The binder covered a largely hydrophobic surface of the diadenosine tetraphosphate (Ap4A) HIT family hydrolase from Actinomycetes. Aromatic side chains lined this surface, with histidine-bearing segments on one side and an arginine-bearing helix on another.

Target sequence: MANTSGDDCWFCADDRGADAPPGGWLYEDEHWRAGHAPPQFGPAGLVVLESRRHVLDVSELDPAEAAGYGPVLGRLTGAVKGVTGAPRVYTWASAAHTPHLHVWVLPWTPDQPVGPAFLARTHRYACTAREAEETAAAVRAVLDGGPA

Starting design, a 76-residue minibinder: MDEEEEEEEESLSERIELLRELIEELEEMLESTRREMRNNGPSSSQFVLAIIFIKDVLEDMREELEELEEEEEEEQ

In silico complex, binder last:
């Protein structure tokens, strides 16, 4: 039986302290927050959108959360696309091993693989810590400037 | 040079072999990341989030591989 409570959920920690995303949270509201992934993980602009509440997937969102999900994700993906220049930005979510809704936002450029290798080999396109921090700040600035 | 005109359709066997290769790579990366986490302590978010991602991708790929292997058995 999968553990669906928040007792040992890494995402449920309200304060990440020293483990805050590179450059800090680039988006936060009552229901959602987003941060840049660690730089060794993949290219600059790889971002994770997290629900604040411990829910497994979008089917468990309450009406206020659901109303915000599309607009937040749309603004986030648009900001990542604009800042990185990526011709495509993918979104991907799985709760198989971590039962807390989190959506990966993955910029794709032509030097990266297509198909199943894209996700499997993201680490080969790691950025530097400085690049992650600068990109996070740029995305945050776009989001603070209002809808695209 | 028109790159879109040369698309080849991958055989079922080729798709299965690619998935097995990628799964093996991810399993090696998972083991390496766990080792680094033990060496640097459990509170580092860079290792926790990496492990989350790798495990989620592995689950998706293992499911796809299982489906393709079943399809291959039916073609015999």
């Amino acid at each position: 039986m999968a553990n669906t409570s928040g007792d040992d959920c890494w995402f449920c920690a309200d304060d990440r302290g020293a483990d805050a995303p590179p450059g800090g949270w680039l988006y936060e509201d009552e229901h959602w927050r987003a941060g840049h992934a660690p730089p060794q993980f993949g290219p600059a602009g790889l971002v994770v959108l997290e629900s604040r509440r411990h829910v497994l997937d979008v089917s468990e969102l309450d009406p206020a959360e659901a109303a915000g999900y599309g607009p937040v994700l749309g603004r986030l993906t648009g900001a990542v696309k604009g800042v990185t220049g990526a011709p495509r930005v993918y979104t991907w979510a799985s709760a198989a091993h971590t039962p807390h809704l989190h959506v990966w936002v993955l910029p794709w450029t032509p030097d990266q693989p297509v198909g199943p290798a894209f996700l499997a080999r993201t680490h080969r396109y790691a950025c530097t810590a400085r690049e992650a921090e600068e990109t996070a700040a740029a995305v945050r600035a776009v989001l603070d400037g209002g809808p695209a | 040079m028109d790159e879109e005109e040369e698309e080849e359709e991958e055989s079922l066997s080729e798709r299965i072999e690619l998935l097995r290769e990628l799964i093996e790579e991810l399993e090696e990366m998972l083991e390496s990341t766990r080792r680094e986490m033990r060496n640097n302590g459990p509170s580092s978010s860079q290792f926790v989030l990496a492990i989350i991602f790798i495990k989620d991708v592995l689950e998706d790929m293992r499911e796809e591989l299982e489906e393709l292997e079943e399809e291959e058995e039916e073609e015999q």

All structures and binding outcomes described here came from computational prediction, and none was measured.

The binder's first helix lay against the target helix, where its Glu21 and Glu25 formed salt bridges with target arginines. Its second helix ran across the aromatic surface, presenting Leu49, Ile52, Phe53 and Val57. Each design was made from the best design so far and compared with it.

## Design 1

The binder bearing Val48Met and Phe53Tyr was predicted to stick to the target better than the starting design. Binder Met48 touched target Trp10, as valine had. Tyr53 kept the phenylalanine's contacts with target Phe41, Trp104 and Leu119, traded Trp92 for Leu106 and Thr122, and hydrogen-bonded to the Leu119 backbone. A hydroxyl can anchor a buried ring in this way, although neither edit was tested alone. Both were carried forward.

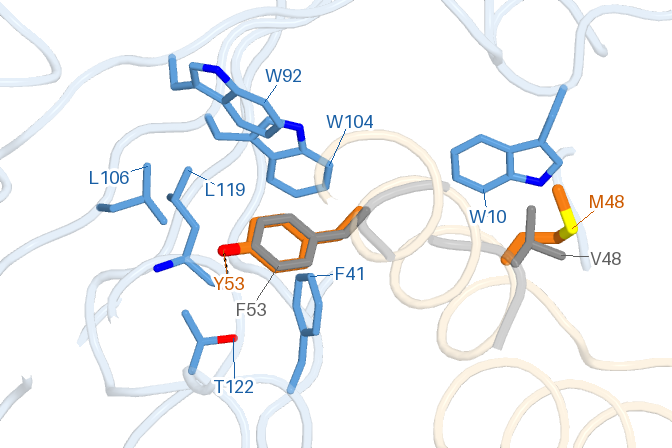
Val48Met and Phe53Tyr, with old side chains in gray, new ones in orange and target residues, including Trp10, Phe41 and Leu119, in blue. Each close-up shows one of several predicted models, with close polar atoms joined by dashes; a bond that most other predictions lack is treated as absent in the text.

## Design 2

Following Ile52Ser, the binder was predicted to bind about as strongly as before. Isoleucine had rested against target Trp10, Phe11, Thr98 and His102, whereas serine only hydrogen-bonded to Thr98. That bond, together with a contact between binder Leu49 and target Phe11, may have offset the lost packing. The edit was not retained.

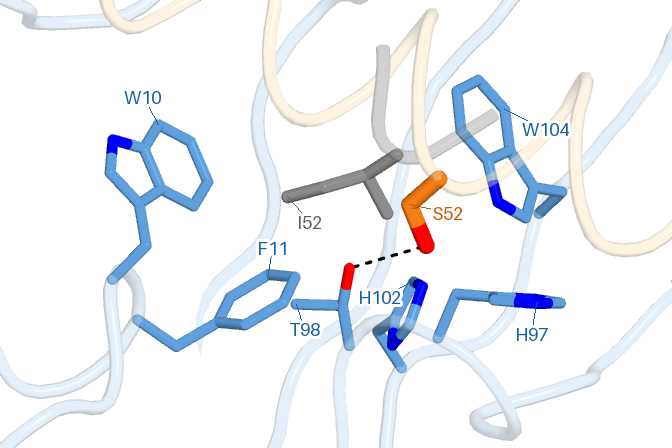
Ile52Ser near target Trp10, Phe11, Thr98 and His102.

## Design 3

With Glu25Gln and Glu59Asn, the modelled grip on the target was about the same. In the first helix, Gln25 replaced salt bridges to target Arg121 and Arg124 with a hydrogen bond to Arg121. In the second, Asn59 stayed against target Ala96 and His97 but lost the hydrogen bond to His97. Neutral amides thus appeared to be acceptable substitutes, at least in combination. Neither edit was kept.

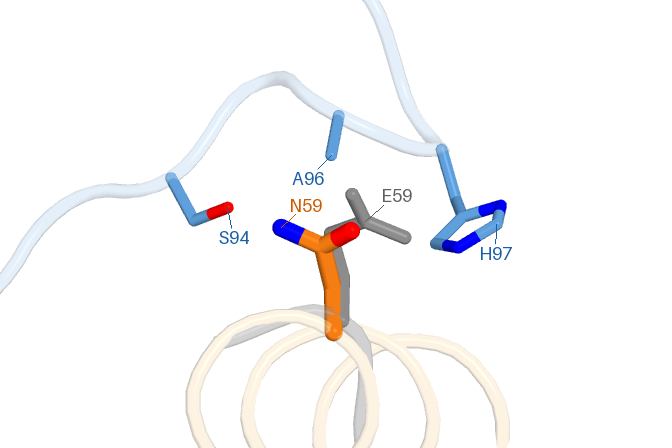
Glu59Asn beside target Ser94, Ala96 and His97.

## Design 4

The binder bearing Glu59Asp was expected to adhere about as well as the best design so far. The shorter acid still touched target Ala96 but no longer reached His97, suggesting that the glutamate's hydrogen bond to this loop contributed little. Glu59 stayed in place.

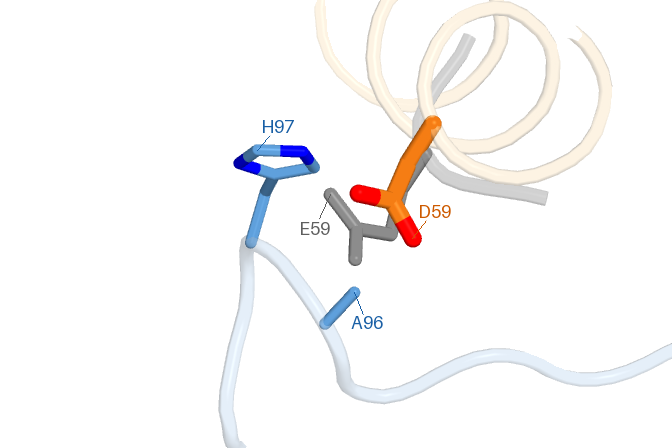
Glu59Asp beside target Ala96 and His97.

## Design 5

Following Ser45Arg and Asp56Tyr, predicted binding was weaker. Arg45, at the start of the second helix, touched target Trp10 but lost the serine's hydrogen bond to the Asp19 backbone. Tyr56 added packing against target His97 and His102 and bonded to the Ser94 backbone, but gave up the aspartate's hydrogen bonds to His102 and Trp104. A bulky ring may have suited this polar spot poorly, though either edit could have been responsible. Both were discarded.

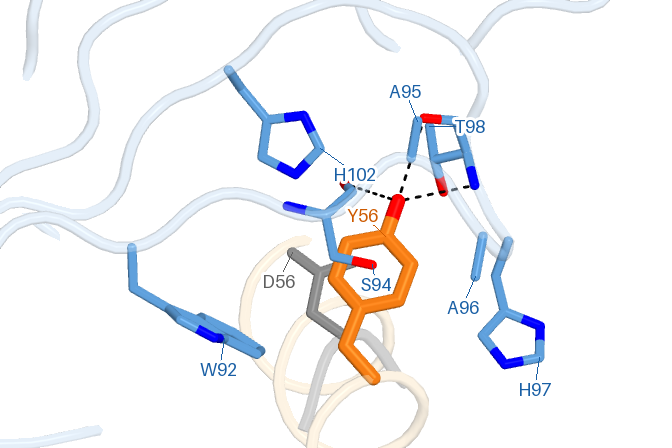
Asp56Tyr among target Trp92, Ser94, His97 and His102.

## Design 6

With Ala50Pro, the binder was predicted to grip the target better. Alanine had touched only target Phe41, while the proline ring also reached Pro38. Nearby, binder Gln46 gained a backbone hydrogen bond to target Gln40, and Leu49 regained contact with Phe11. Proline usually disturbs helices, but this close to the helix's start it may have been accommodated while adding nonpolar surface. The edit was carried forward.

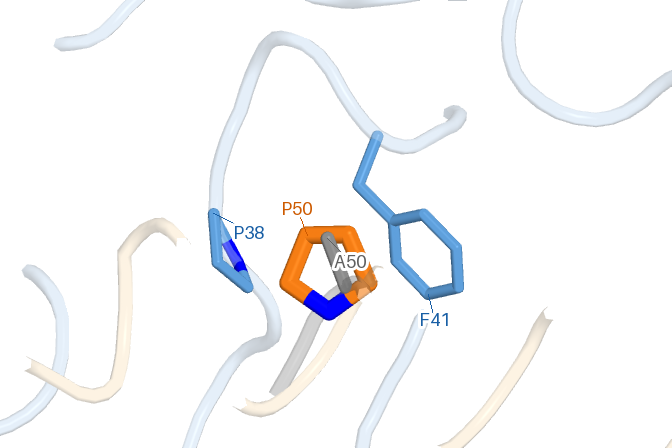
Ala50Pro against target Pro38 and Phe41.

## Design 7

The binder bearing Glu59Leu was computed to hold the target about as well as the best design so far. Glutamate now touched only target Ala96, and leucine added His97. The similar results with asparagine, aspartate and leucine suggested that this position was indifferent to charge and polarity. The edit was not adopted.

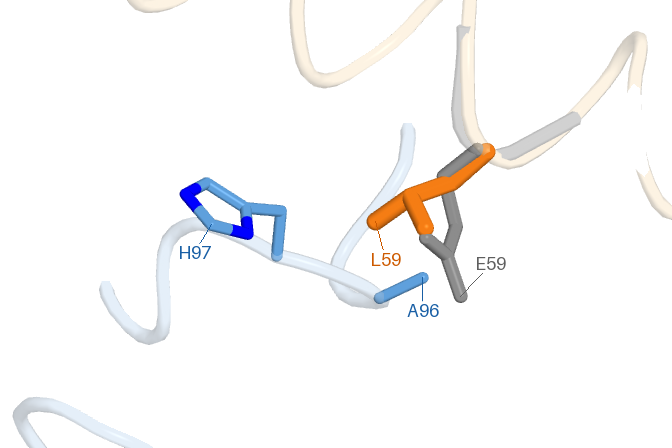
Glu59Leu beside target Ala96 and His97.

## Design 8

Following Asp60Trp, predicted binding was essentially unchanged. The aspartate, in the second helix, had only grazed target Trp92, and the tryptophan lay against Pro116 instead. The large ring apparently found room at the edge of the interface without filling a useful cavity. Asp60 was retained.

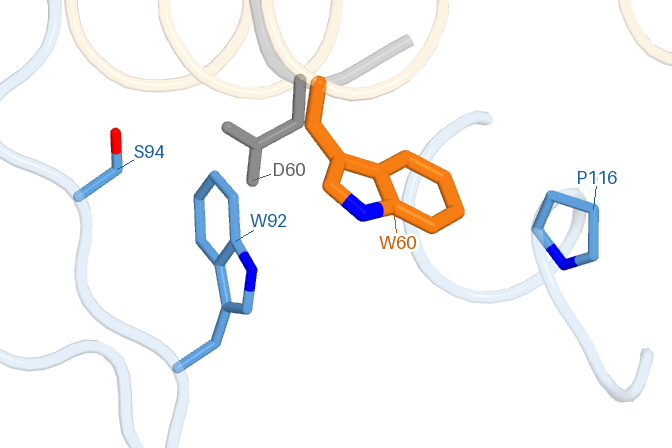
Asp60Trp near target Trp92, Ser94 and Pro116.

## Design 9

With Tyr53Met, the modelled grip was worse. Methionine kept target Phe41 and Trp104 and reached the target's Ala37 and Val48, but lost Trp92, Leu106, Leu119 and Thr122, along with the hydrogen bond to the Leu119 backbone. Binder Ser45 also lost its backbone-mediated bonds to target Asp19. A flexible chain probably could not replace a flat ring that spanned the pocket and bonded at its tip. Tyr53 was kept.

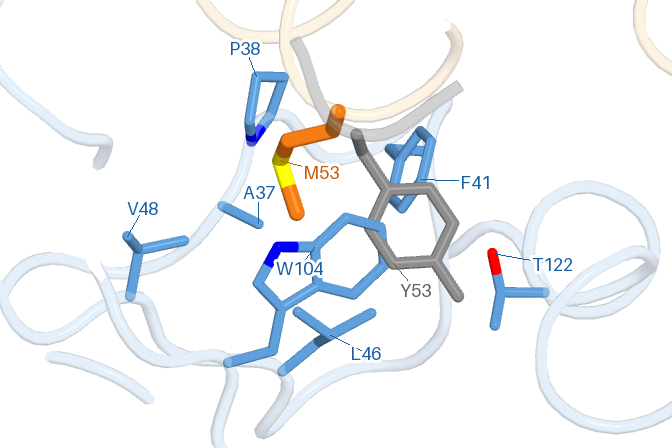
Tyr53Met among target Ala37, Phe41, Val48, Trp104 and Thr122.

## Design 10

The binder bearing Ser45Phe was predicted to stick about as well as the best design so far. Serine had touched target Trp10 and hydrogen-bonded to Asp19. Phenylalanine gave up those bonds and spread over Trp10, Asp19, Pro21, Pro22 and Pro38. Packing against this proline-rich patch seemed to balance the lost polar interactions, and the edit was not taken further.

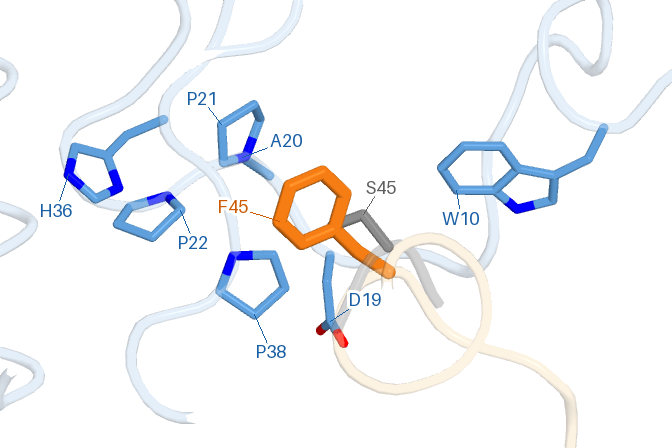
Ser45Phe near target Trp10, Asp19, Pro21, Pro22 and Pro38.

## Design 11

Following Ile52Met and Val57Phe, the binder was predicted to bind far more weakly. Met52 kept target Trp10, Phe11 and Thr98 but lost His102. Phe57 added Pro116 and Ala120 to the valine's contacts with target Trp92 and Leu119. Further along the interface, binder Gln46 and Leu49 lost contact with target Gln40 and Pro38, respectively. The rigid ring may have displaced the helix, but its effect could not be separated from that of Met52. Both edits were dropped.

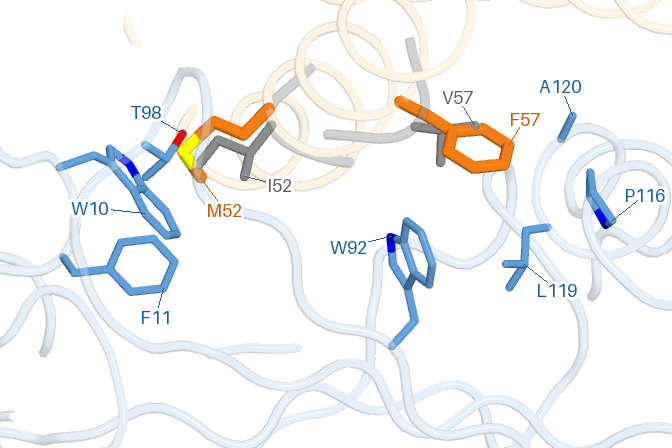
Ile52Met and Val57Phe with target Trp10, Phe11, Trp92, Pro116 and Leu119.

## Design 12

With Glu25Met, the predicted grip was much worse. Methionine lay against target Ala120 and could not reproduce the salt bridges to Arg121 and Arg124. Binder Glu21 and Leu22 also lost their interactions with Arg121. Since glutamine had been tolerated in design 3, the likely problem was the absence of a polar group able to engage that arginine. The edit was rejected.

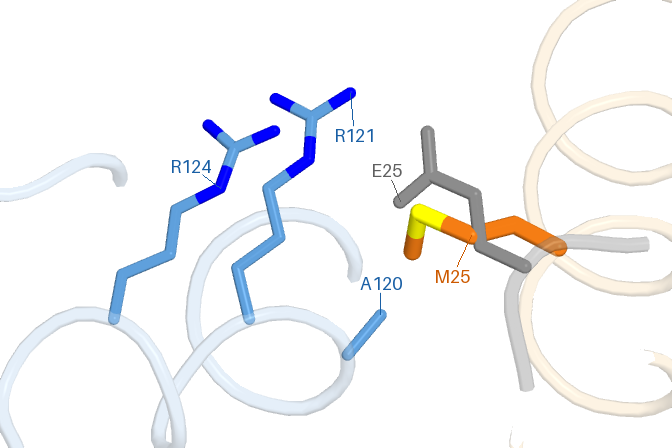
Glu25Met facing target Ala120, Arg121 and Arg124.

## Design 13

The binder bearing Val57Leu was predicted to adhere better than the best design so far. Leucine retained target Trp92 and Leu119 and extended to Ala120, while binder Asp56 gained a hydrogen bond to the target's His97 backbone. Some contacts were lost, including that of binder Met61 with target Pro116. A modestly longer aliphatic chain probably filled this hydrophobic space without the bulk of phenylalanine. The edit was carried forward.

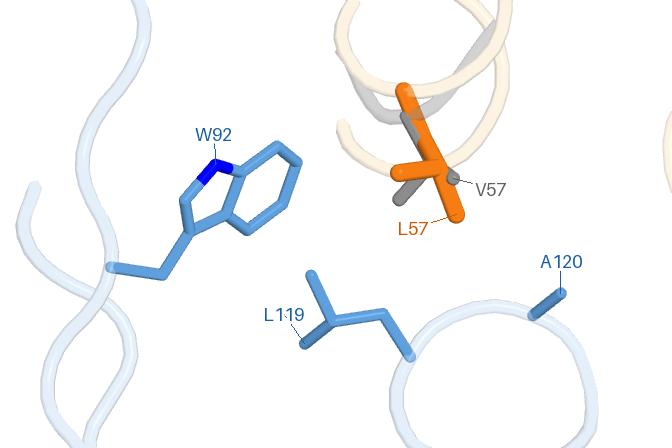
Val57Leu against target Trp92, Leu119 and Ala120.

## Design 14

Following Glu25Asn, computed binding was far weaker. Asparagine lost the salt bridges to target Arg121 and Arg124 and merely brushed Ala120 and His123. It carries the same amide as glutamine on a chain one carbon shorter, so position 25 appeared to need reach as well as polarity. Glu25 was retained.

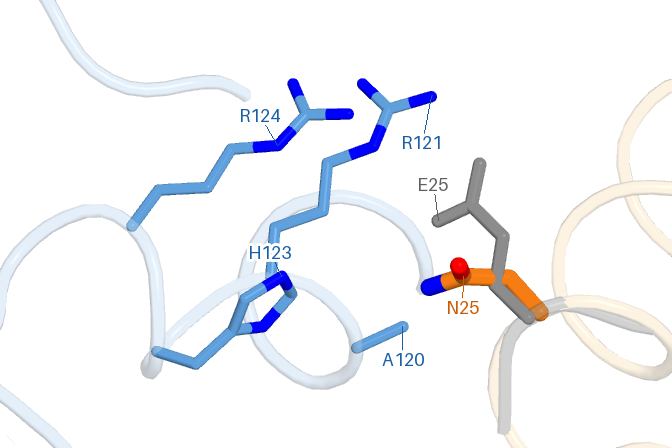
Glu25Asn near target Ala120, Arg121, His123 and Arg124.

## Design 15

With Glu21Gln and Ile52Pro, the binder was expected to grip the target far worse. No reliable bound arrangement emerged, so new contacts could not be assigned. Glu21 had formed a salt bridge with target Arg121, and Ile52 had met Trp10, Phe11, Thr98 and His102. A proline further into the helix than Pro50 may have distorted it, though the lost charge could also have mattered. Neither edit was kept.

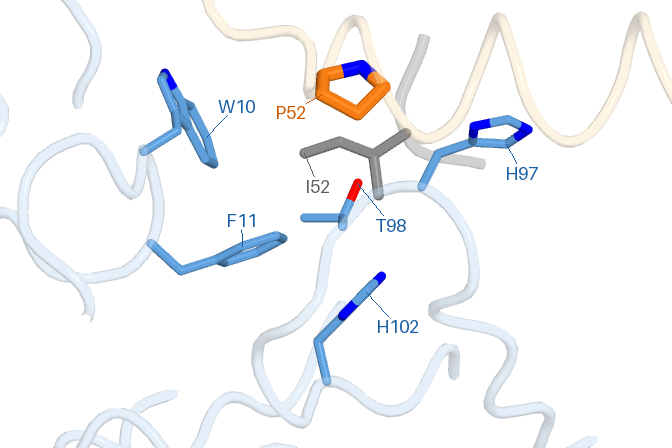
Ile52Pro with target Trp10, Phe11, Thr98 and His102.

## Design 16

The binder bearing Met29Leu and Ser44Lys was predicted to stick about as well as the best design so far. Leu29, in the first helix, touched target His123 as methionine had. Lys44, in the binder's loop, remained at the fringe of target Trp10 and Asp19, like the serine, and formed no salt bridge. The interface was little altered, and the edits were set aside.

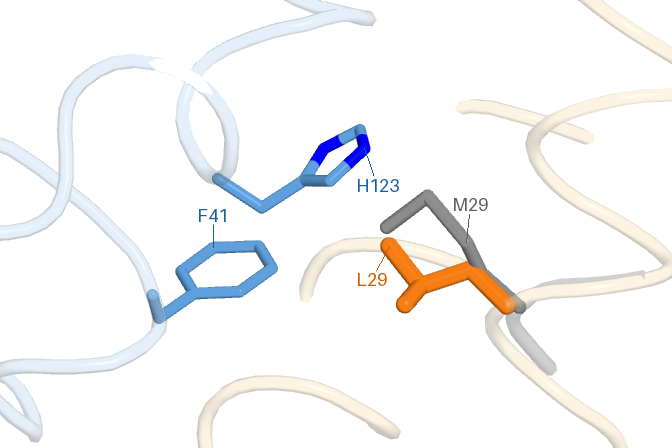
Met29Leu near target Phe41 and His123.

## Design 17

Following Ile52Val, the binder was predicted to bind about as strongly as before. Valine kept target Phe11, Thr98 and His102 but fell short of Trp10. As with serine, a smaller side chain seemed to cost little here. Ile52 remained.

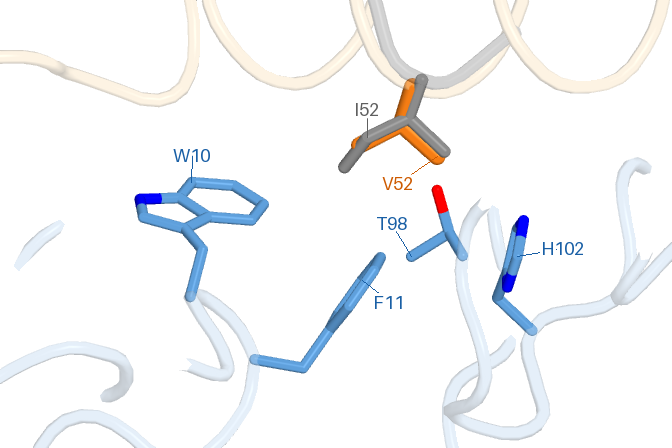
Ile52Val near target Trp10, Phe11, Thr98 and His102.

## The final design

The best design overall was design 13, which combined Val48Met, Ala50Pro, Phe53Tyr and Val57Leu. It was predicted to bind far better than the starting design, and its interface was modelled with confidence.

Final sequence: MDEEEEEEEESLSERIELLRELIEELEEMLESTRREMRNNGPSSSQFMLPIIYIKDLLEDMREELEELEEEEEEEQ

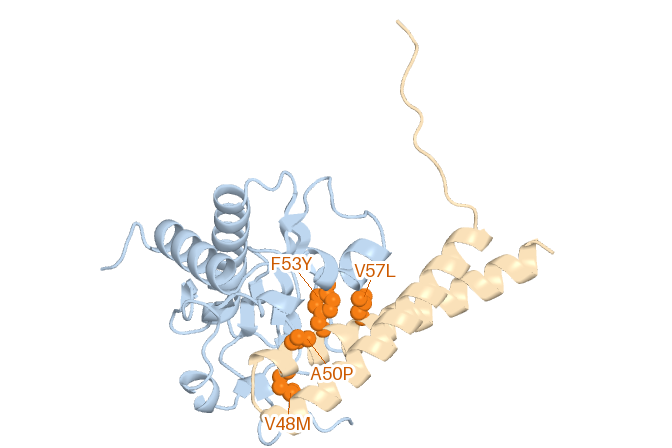
The whole final complex, with the target in pale blue, the binder in pale orange and side chains that differ from the start as orange spheres.

## What the target wants from a binder

The predictions favored a hydrophobic second helix, with binder Leu49 and Tyr53 set into the aromatic surface. Position 53 was better served by tyrosine, which bonded to the target's Leu119 backbone, than by methionine. Proline at 50 suited target Pro38 and Phe41, and leucine at 57 suited Trp92, Leu119 and Ala120. Met48 covered target Trp10, although its own contribution was never isolated.

On the first helix, the predictions favored a long polar side chain at binder position 25, glutamate or possibly glutamine, able to reach target Arg121. Methionine and asparagine there carried large predicted penalties. Glu21 and Asp56 supplied further polar contacts and were replaced only in paired edits that fared worse.

Binder positions 29, 44, 59 and 60 tolerated the edits tried, as did 45 with phenylalanine and 52 with serine or valine, but none offered a predicted gain. The combinations to avoid were Arg45 with Tyr56 and, above all, Met52 with Phe57 and Gln21 with Pro52.